# Nanobody designs against acetolactate synthase from Pontibaca methylaminivorans

Target sequence: MASGPYAVPSGQPVELHEVLTDDAPGELWLRFRFIAPEMGAADAEDSAADTAFLCKEVALPYMAAYGLDPARIVISFSEIETPFGEPASGIAQLFESFLPQSSDCIWEGL

Starting nanobody (both chains are numbered sequentially): QVQLVESGGGLVQPGRSLRLSCAASGYISSNDLMAWYRQAPGKQRELVASILSGGLTNYADSVKGRFTISRDNGKNTVYLQMNSLKPEDTAVYYCNVPPPDYWGQGTQVTVSS

Predicted complex (target, then binder):
């Protein structure tokens, strides 16, 4: 699994920093954490569309490769690297949650 | 940087067992997936088994029931117990931590009478 860069619809640079598995809620969640240094200048709707693209093009293949059946996929962008679970005051971030279904990612819109 | 070091390979007769170990040094997340791959001469590298930090495992069909993957999160170490070895299990076995993909140098397993 390459870290990037990935060609997303907006054309902004994104790089996969880490994938976390999280079963603390009693079901499996996969968290794909990307660094998107130009997201502060990007349109938020374009960044959201980029996350949907990455769910389909990165997260679904990852699930298939490792036989994972997560209940949720979370795609996140952060302007700079931040530790998971810590406040990121003043740093641009985006979190999008998806339901994986067959060959698609269903956006959960929050 | 993460460094992965495999050990435990060798030459064994069919039907015997081996236990592979892979020690990770440097930073890895406790949530990272750890995996074993293998590559036989003239073949593509293939997934053998994978394990999540919480213990969920996945196996290639060719090794189910014979191989067991396990991990010790406190030691950042993953193991592959290989029972009932067959000549077709002959390969270089690689430890892997994705993503980003970190690979060990591999350990040779040869099953021959």
């Amino acid at each position: 699994m390459a870290s990037g860069p990935y060609a997303v619809p907006s054309g902004q640079p994104v790089e996969l920093h880490e994938v976390l598995t999280d079963d603390a809620p009693g079901e499996l969640w996969l968290r794909f954490r990307f660094i998107a240094p130009e997201m502060g200048a990007a349109d938020a709707e374009d960044s959201a569309a980029d996350t949907a693209f990455l769910c389909k093009e990165v997260a679904l293949p990852y699930m298939a490769a490792y036989g994972l059946d997560p209940a949720r996929i979370v795609i996140s962008f952060s302007e700079i690297e931040t530790p998971f679970g810590e406040p990121a005051s003043g740093i641009a971030q985006l979190f999008e949650s998806f339901l994986p279904q067959s060959s698609d990612c269903i956006w959960e819109g929050l | 940087q993460v460094q992965l070091v495999e050990s435990g390979g060798g030459l064994v007769q069919p039907g015997r067992s081996l236990r592979l170990s892979c020690a990770a040094s440097g930073y890895i997340s406790s949530n990272d997936l750890m995996a074993w791959y293998r590559q036989a001469p003239g073949k593509q590298r293939e997934l053998v088994a994978s394990i999540l930090s919480g213990g969920l495992t996945n196996y290639a069909d060719s090794v189910k029931g014979r191989f067991t993957i396990s991990r010790d999160n406190g030691k950042n170490t993953v193991y592959l117990q290989m029972n009932s070895l067959k000549p077709e299990d002959t390969a270089v076995y690689y430890c892997n931590v994705p993503p980003p993909d970190y690979w060990g140098q591999g350990t040779q397993v040869t099953v021959s009478s």

All structures and binding effects described here are computed predictions, and none has been measured.

Design 1. P100I changes a CDR3 proline of the starting nanobody, the first parent, that only grazes target S3 and H17. The takeaway for P100I is that predicted binding deteriorates sharply. The variant has no reliable pose. So little contact hardly explains the loss, but the proline may hold the loop in shape.

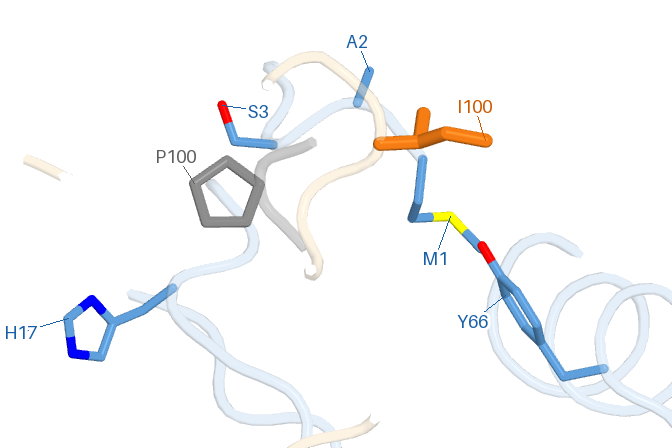
P100I laid onto the parent's pose near target M1, S3 and H17, with the old side chain gray, the new one orange and target residues blue. In every panel, a dashed line is a polar contact in that particular model; a bond that most other predictions lack is treated as absent in the text.

Design 2. L56I changes a CDR2 leucine that has no steady contact with the target. With L56I included, the binder is predicted to track the parent closely. The isoleucine rests against target D23, but a hydrocarbon beside an acidic residue probably adds little. The parent is kept.

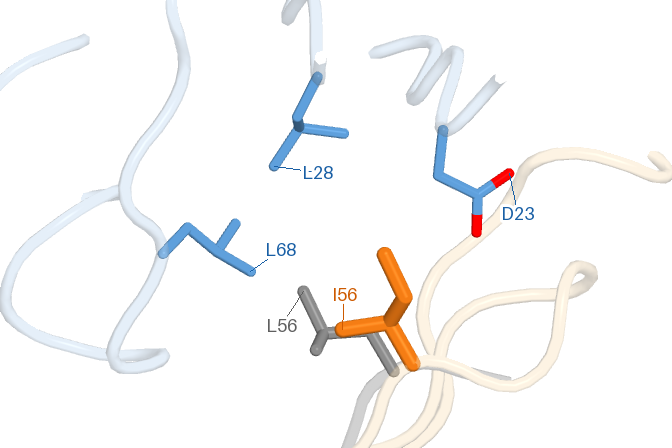
L56I with target D23, L28 and L68.

Design 3. L52T changes a CDR2 leucine lying against target T21, L28 and L68. Carrying L52T, the binder forms a stronger predicted interaction than the parent does. The threonine still touches T21 and hydrogen-bonds to D23. Binder N31 gains a backbone-to-backbone bond with target T21, and binder L33 reaches target L68. A smaller, polar side chain may let the loops settle closer. This design becomes the parent.

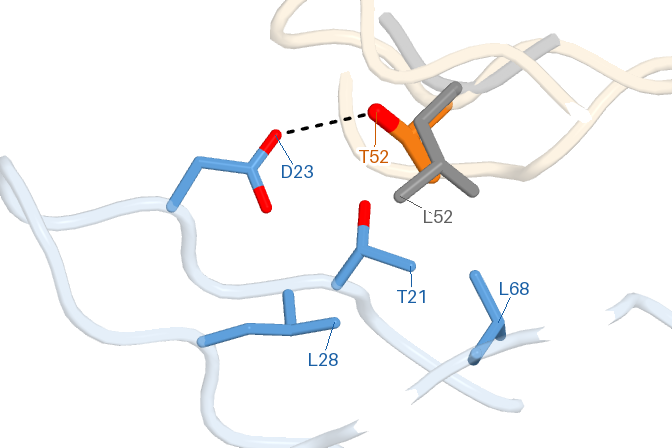
L52T with target T21, D23, L28 and L68.

Design 4. N58I changes a CDR2 asparagine that leans on target Y66 and hydrogen-bonds to its backbone. For N58I, the upshot is that modelled binding deteriorates. No dependable pose emerges. Isoleucine is branched near the backbone and has no polar group, so it may fit poorly where the amide sat.

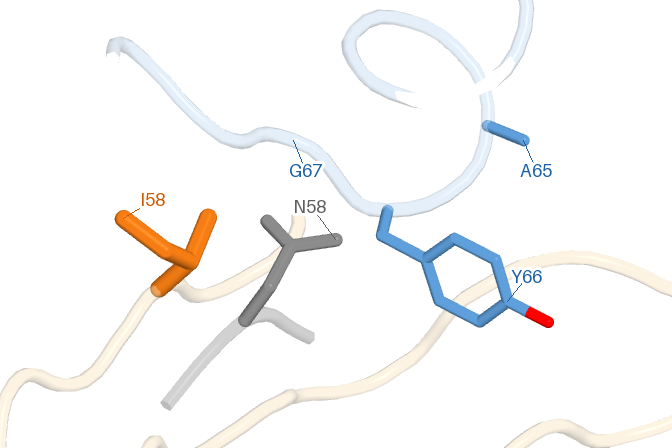
N58I with target A65, Y66 and G67.

Design 5. P98V changes a CDR3 proline nestled against Y62 and Y66 of the target's helix. As long as P98V is included, the binder is expected to fall far short of the parent. Its placement on the target is uncertain. Proline probably both fixes the loop and offers a ring that suits the tyrosines, roles that valine would fill poorly.

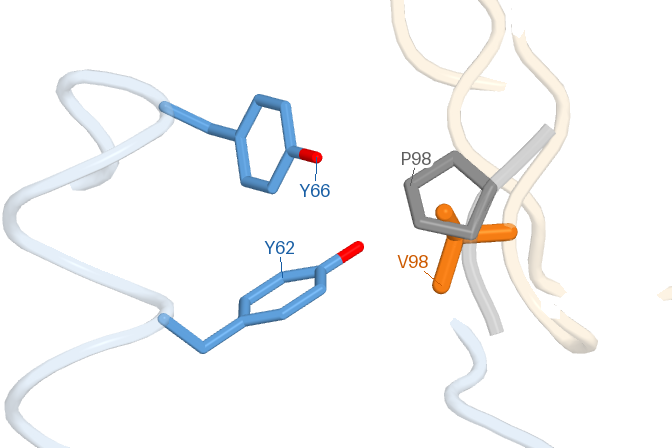
P98V laid onto the parent's pose, with target Y62 and Y66.

Design 6. N58Y puts an aromatic ring in place of the asparagine that touches target Y66 and bonds to its backbone. Carrying N58Y, the binder forms a weaker predicted interaction than the parent does. The tyrosine lies against target G67 instead. Binder Y37 trades its hydrogen bond with Y66 for one to the target's A65 backbone, while binder A35 and S50 pick up contacts with Y66. The bulky ring seems to shift how the helix sits.

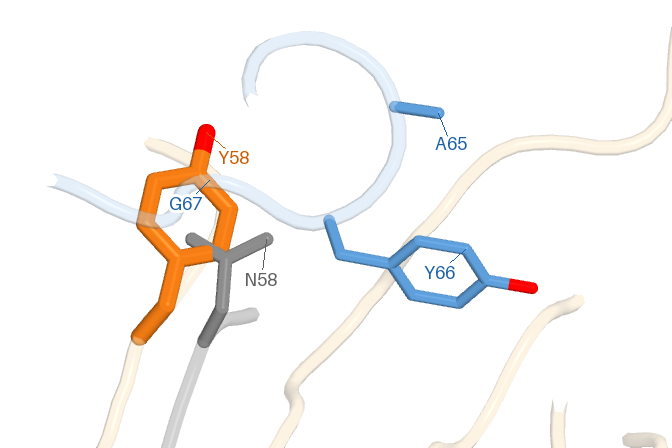
N58Y with target A65, Y66 and G67.

Design 7. N58S shortens the same asparagine beside target Y66 but keeps it polar. The takeaway for N58S is that predicted binding declines. Serine preserves the bond to the Y66 backbone, binder S50 adds another, and binder L33 reaches target T21. However, the serine rests on target G67 instead of Y66, which suggests that hydrogen bonding alone cannot replace the asparagine's fit.

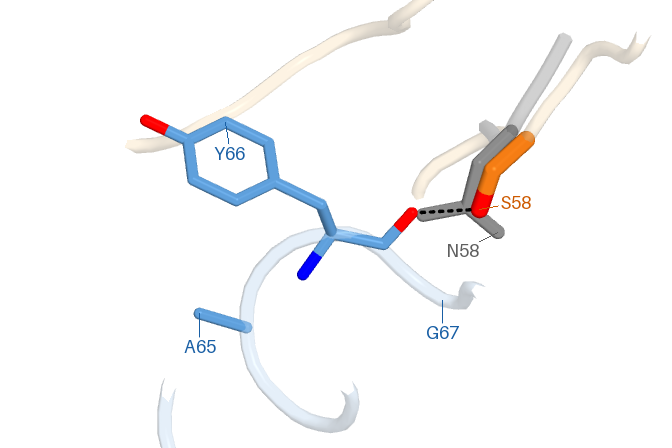
N58S with target A65, Y66 and G67.

Design 8. T52L/N58K restores leucine where threonine contacts target T21 and D23, and puts lysine in place of the asparagine at target Y66. With both changes included, the binder is predicted to underperform the parent by a wide margin. It cannot be placed reliably. Design 3 argues against the leucine and designs 4, 6 and 7 against replacing N58, so both may contribute.

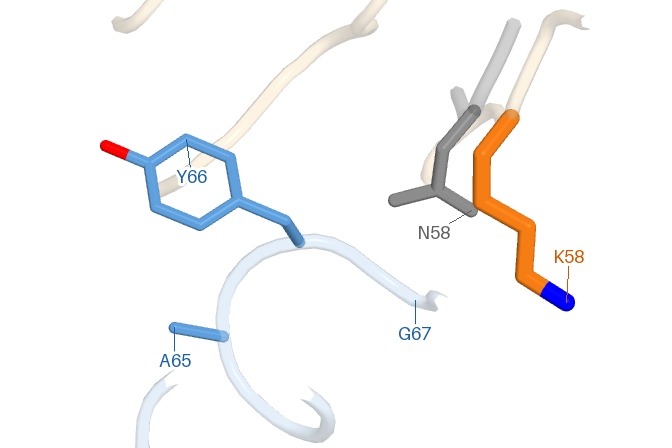
The N58K change with target A65, Y66 and G67.

Design 9. G54T/L56N changes two CDR2 residues: a glycine whose backbone bonds to target D23, and a leucine that brushes target L28. Carrying the pair, the binder forms a weaker modelled interaction than the parent does. T54 touches and hydrogen-bonds to D23, N56 finds no steady partner, and binder T52 loses its contact with target T21. Replacing glycine may strain the turn, though neither change is tested alone.

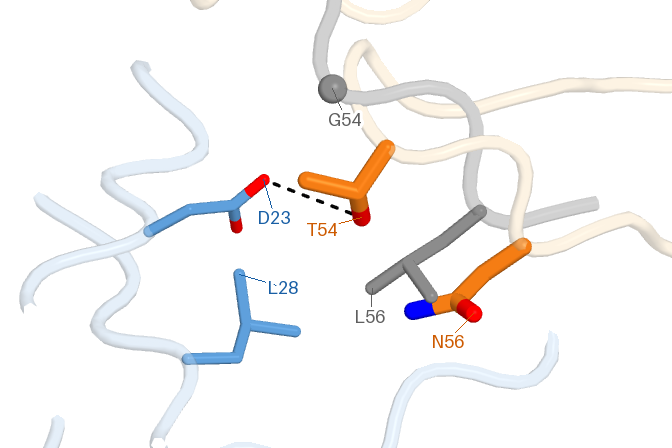
G54T/L56N with target D23 and L28.

Design 10. S53N changes a CDR2 serine that hydrogen-bonds to target T21. For S53N, predicted binding holds steady. Asparagine also bonds to T21, while binder N96 loses a hydrogen bond to target Y66. Either small polar residue appears able to do the job, and the parent stays.

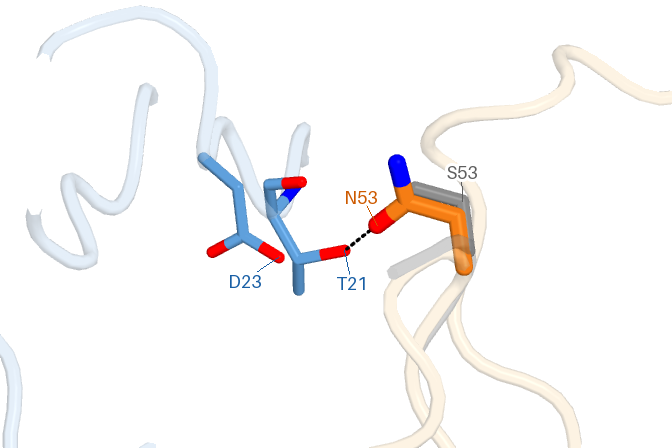
S53N with target T21 and D23.

Design 11. P99V changes a CDR3 proline that contacts target M1, L16, V19 and Y62. As long as P99V is included, the binder is expected to outbind the parent. Valine keeps M1, L16 and V19 and exchanges Y62 for E18, and binder P98 gains a backbone-to-backbone bond with target M1. Valine favors extended backbones and, unlike proline, has a free backbone NH, which may suit the target's strand. The gain comes although binder L33 loses contact with target L68, Y37 no longer presses on Y66, and N58 loses its bond to the Y66 backbone. This is the new parent.

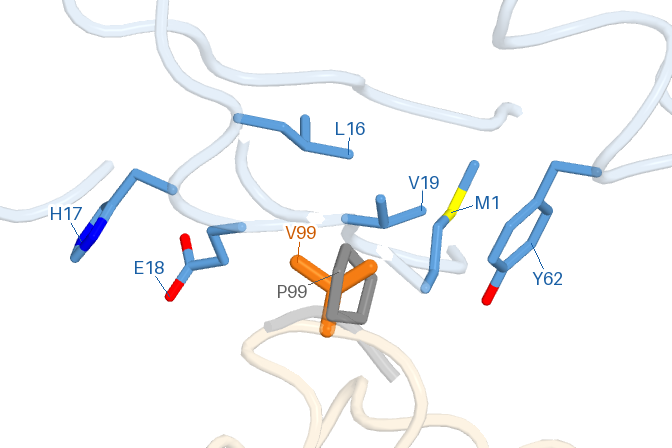
P99V with target M1, L16, E18, V19 and Y62.

Design 12. N31G/T52L changes a CDR1 asparagine that touches target L20 and bonds through its backbone to T21, along with the threonine that also rests on T21. Carrying both, the binder forms a far weaker predicted interaction than the parent does. G31 only skims target V19, L20 and T21, while L52 contacts T21 and L68. Binder Y37, N58 and N96 regain interactions with target Y66, but S50 and N58 no longer lie against it. A flexible glycine may loosen CDR1, though the leucine could also be responsible.

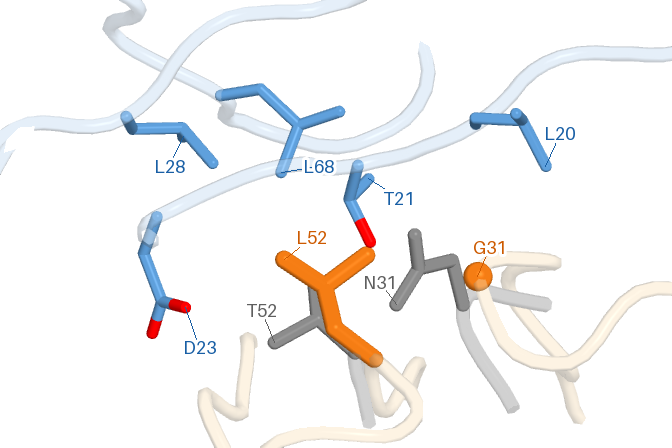
N31G/T52L with target L20, T21, D23, L28 and L68.

Design 13. N31L/D101E changes that same asparagine at target L20 and T21, plus a CDR3 aspartate that touches target M1 and bonds to its backbone. The takeaway for this pair is that predicted binding improves. L31 has no steady contact and E101 only brushes target M1 and A2, but binder D32 takes over, touching L20 and hydrogen-bonding to T21 and its backbone. That CDR1 rearrangement may explain the gain, although neither change can be credited alone. Both go into the parent.

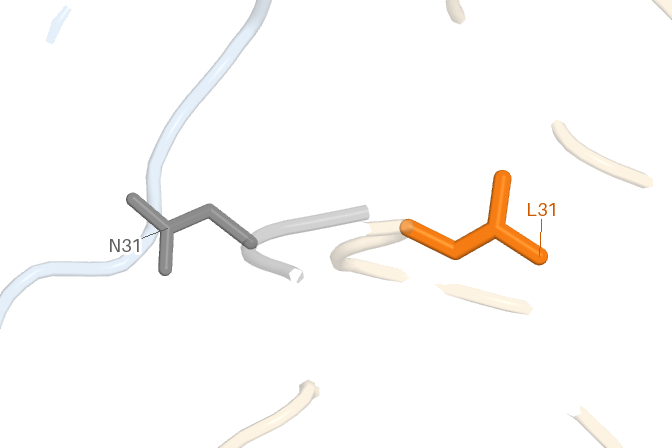
The N31L change, with the old binder laid onto the new pose and no target residue close enough to draw.

Design 14. D32H changes the CDR1 aspartate that now contacts target L20 and hydrogen-bonds to T21. With D32H included, the binder is predicted to stay level with the parent. Histidine instead touches and bonds to target E18, while binder L31 moves against L20 and bonds to T21 through its backbone. One set of contacts seems to replace another of similar worth, and the parent is unchanged.

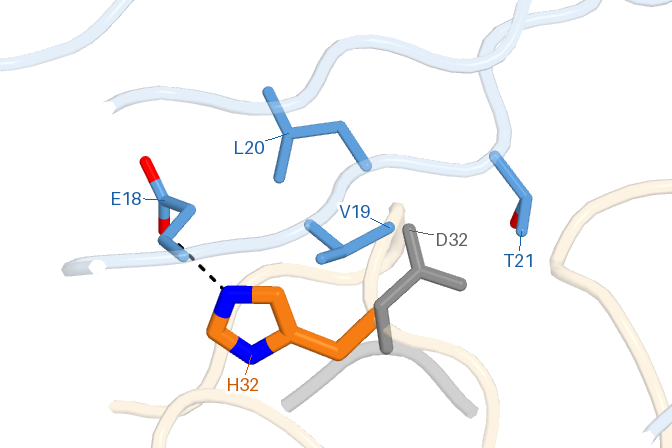
D32H with target E18, V19, L20 and T21.

Design 15. N58V changes the CDR2 asparagine, which in this parent lies against target Y66 without the backbone bond. Carrying N58V, the binder forms a much weaker modelled interaction than the parent does. Valine sits against target G67, as tyrosine and serine did. This again suggests that the asparagine's fit against Y66 matters more than its hydrogen bond.

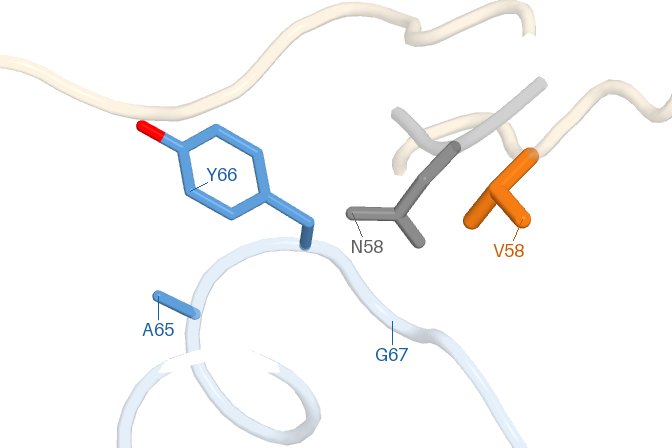
N58V with target A65, Y66 and G67.

Design 16. D32F puts an aromatic ring in place of the aspartate at target L20 and T21. For D32F, the result is that predicted binding improves. Phenylalanine lies across target E18 and L20, and binder L31 again touches L20 and bonds to T21 through its backbone. Histidine produced the same L31 contacts without a gain, so the advantage probably comes from the nonpolar ring covering L20. This design becomes the parent.

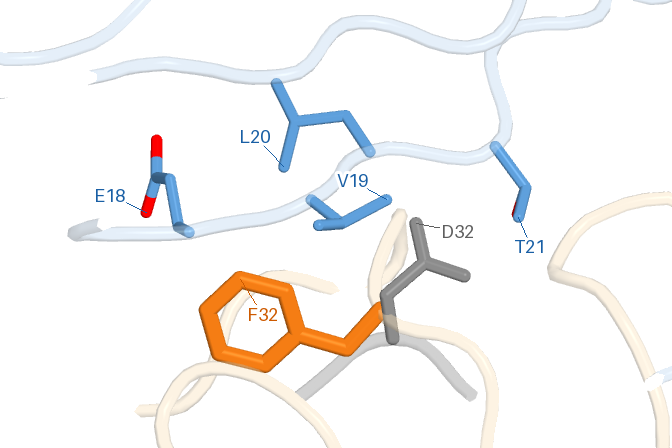
D32F with target E18, V19, L20 and T21.

Design 17. L33Q changes a CDR1 leucine that bridges target T21 and Y66. As long as L33Q is included, the binder is expected to trail the parent badly. No trustworthy pose is found. A polar amide is probably a poor occupant of this space between the target's strand and helix.

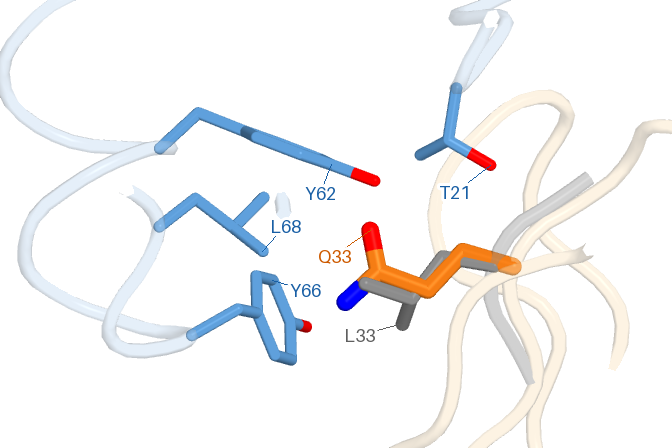
L33Q laid onto the parent's pose, with target T21, Y62, Y66 and L68.

Design 18. L33M/E101L changes the same bridging leucine and the CDR3 glutamate that grazes target M1. Carrying both, the binder forms a far weaker predicted interaction than the parent does. Methionine reaches target Y62, Y66 and L68 but leaves T21. L101 makes no steady contact, and binder V99 loses target M1. Either the altered fit at 33 or the loss of an acidic residue at 101 could be the cause.

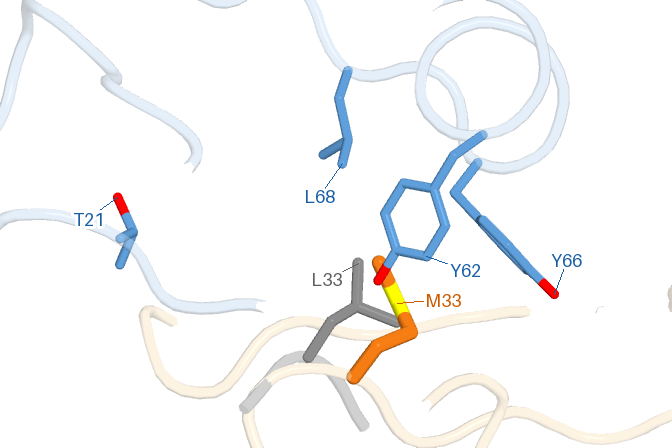
The L33M change with target T21, Y62, Y66 and L68.

The best overall is design 16, which carries N31L/D32F/L52T/P99V/D101E. It is predicted to bind far better than the starting nanobody, and its interface is modelled with confidence.

Final sequence: QVQLVESGGGLVQPGRSLRLSCAASGYISSLFLMAWYRQAPGKQRELVASITSGGLTNYADSVKGRFTISRDNGKNTVYLQMNSLKPEDTAVYYCNVPVPEYWGQGTQVTVSS

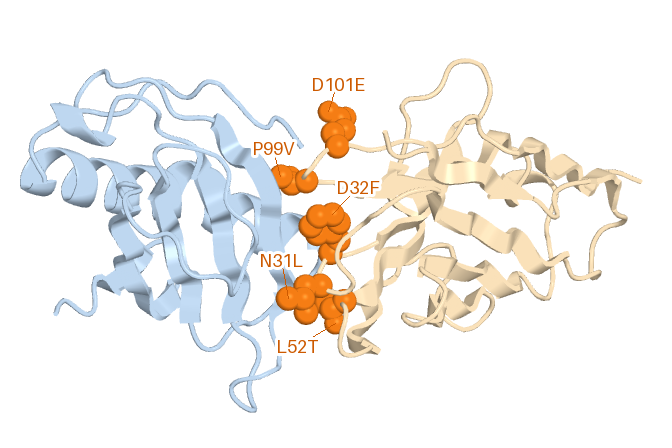
The final complex, with the target pale blue, the binder pale orange and side chains that differ from the start as orange spheres.

The predictions favor a binder that holds both the target's L16–T21 strand and its helical Y66. Along the strand, they favor nonpolar side chains combined with backbone hydrogen bonds. Binder L31 touches target L20 and F84 and bonds to T21, F32 covers E18 and L20, and V99 contacts M1, L16, E18 and V19 while pairing with the V19 backbone. Near target T21 and D23, they favor small CDR2 residues: threonine at 52, serine or asparagine at 53, and glycine at 54. Position 56 accepts leucine or isoleucine.

Around target Y66, the predictions favor keeping binder L33, N58 and P98, alongside the Y37 hydrogen bond and the contacts from L47 and S50. They disfavor every tested replacement of N58, glutamine at 33, leucine at 52, valine at 98 and isoleucine at 100. N31G, L33M, G54T, L56N and E101L appear only in paired changes that lower predicted binding, so the case against each is less certain.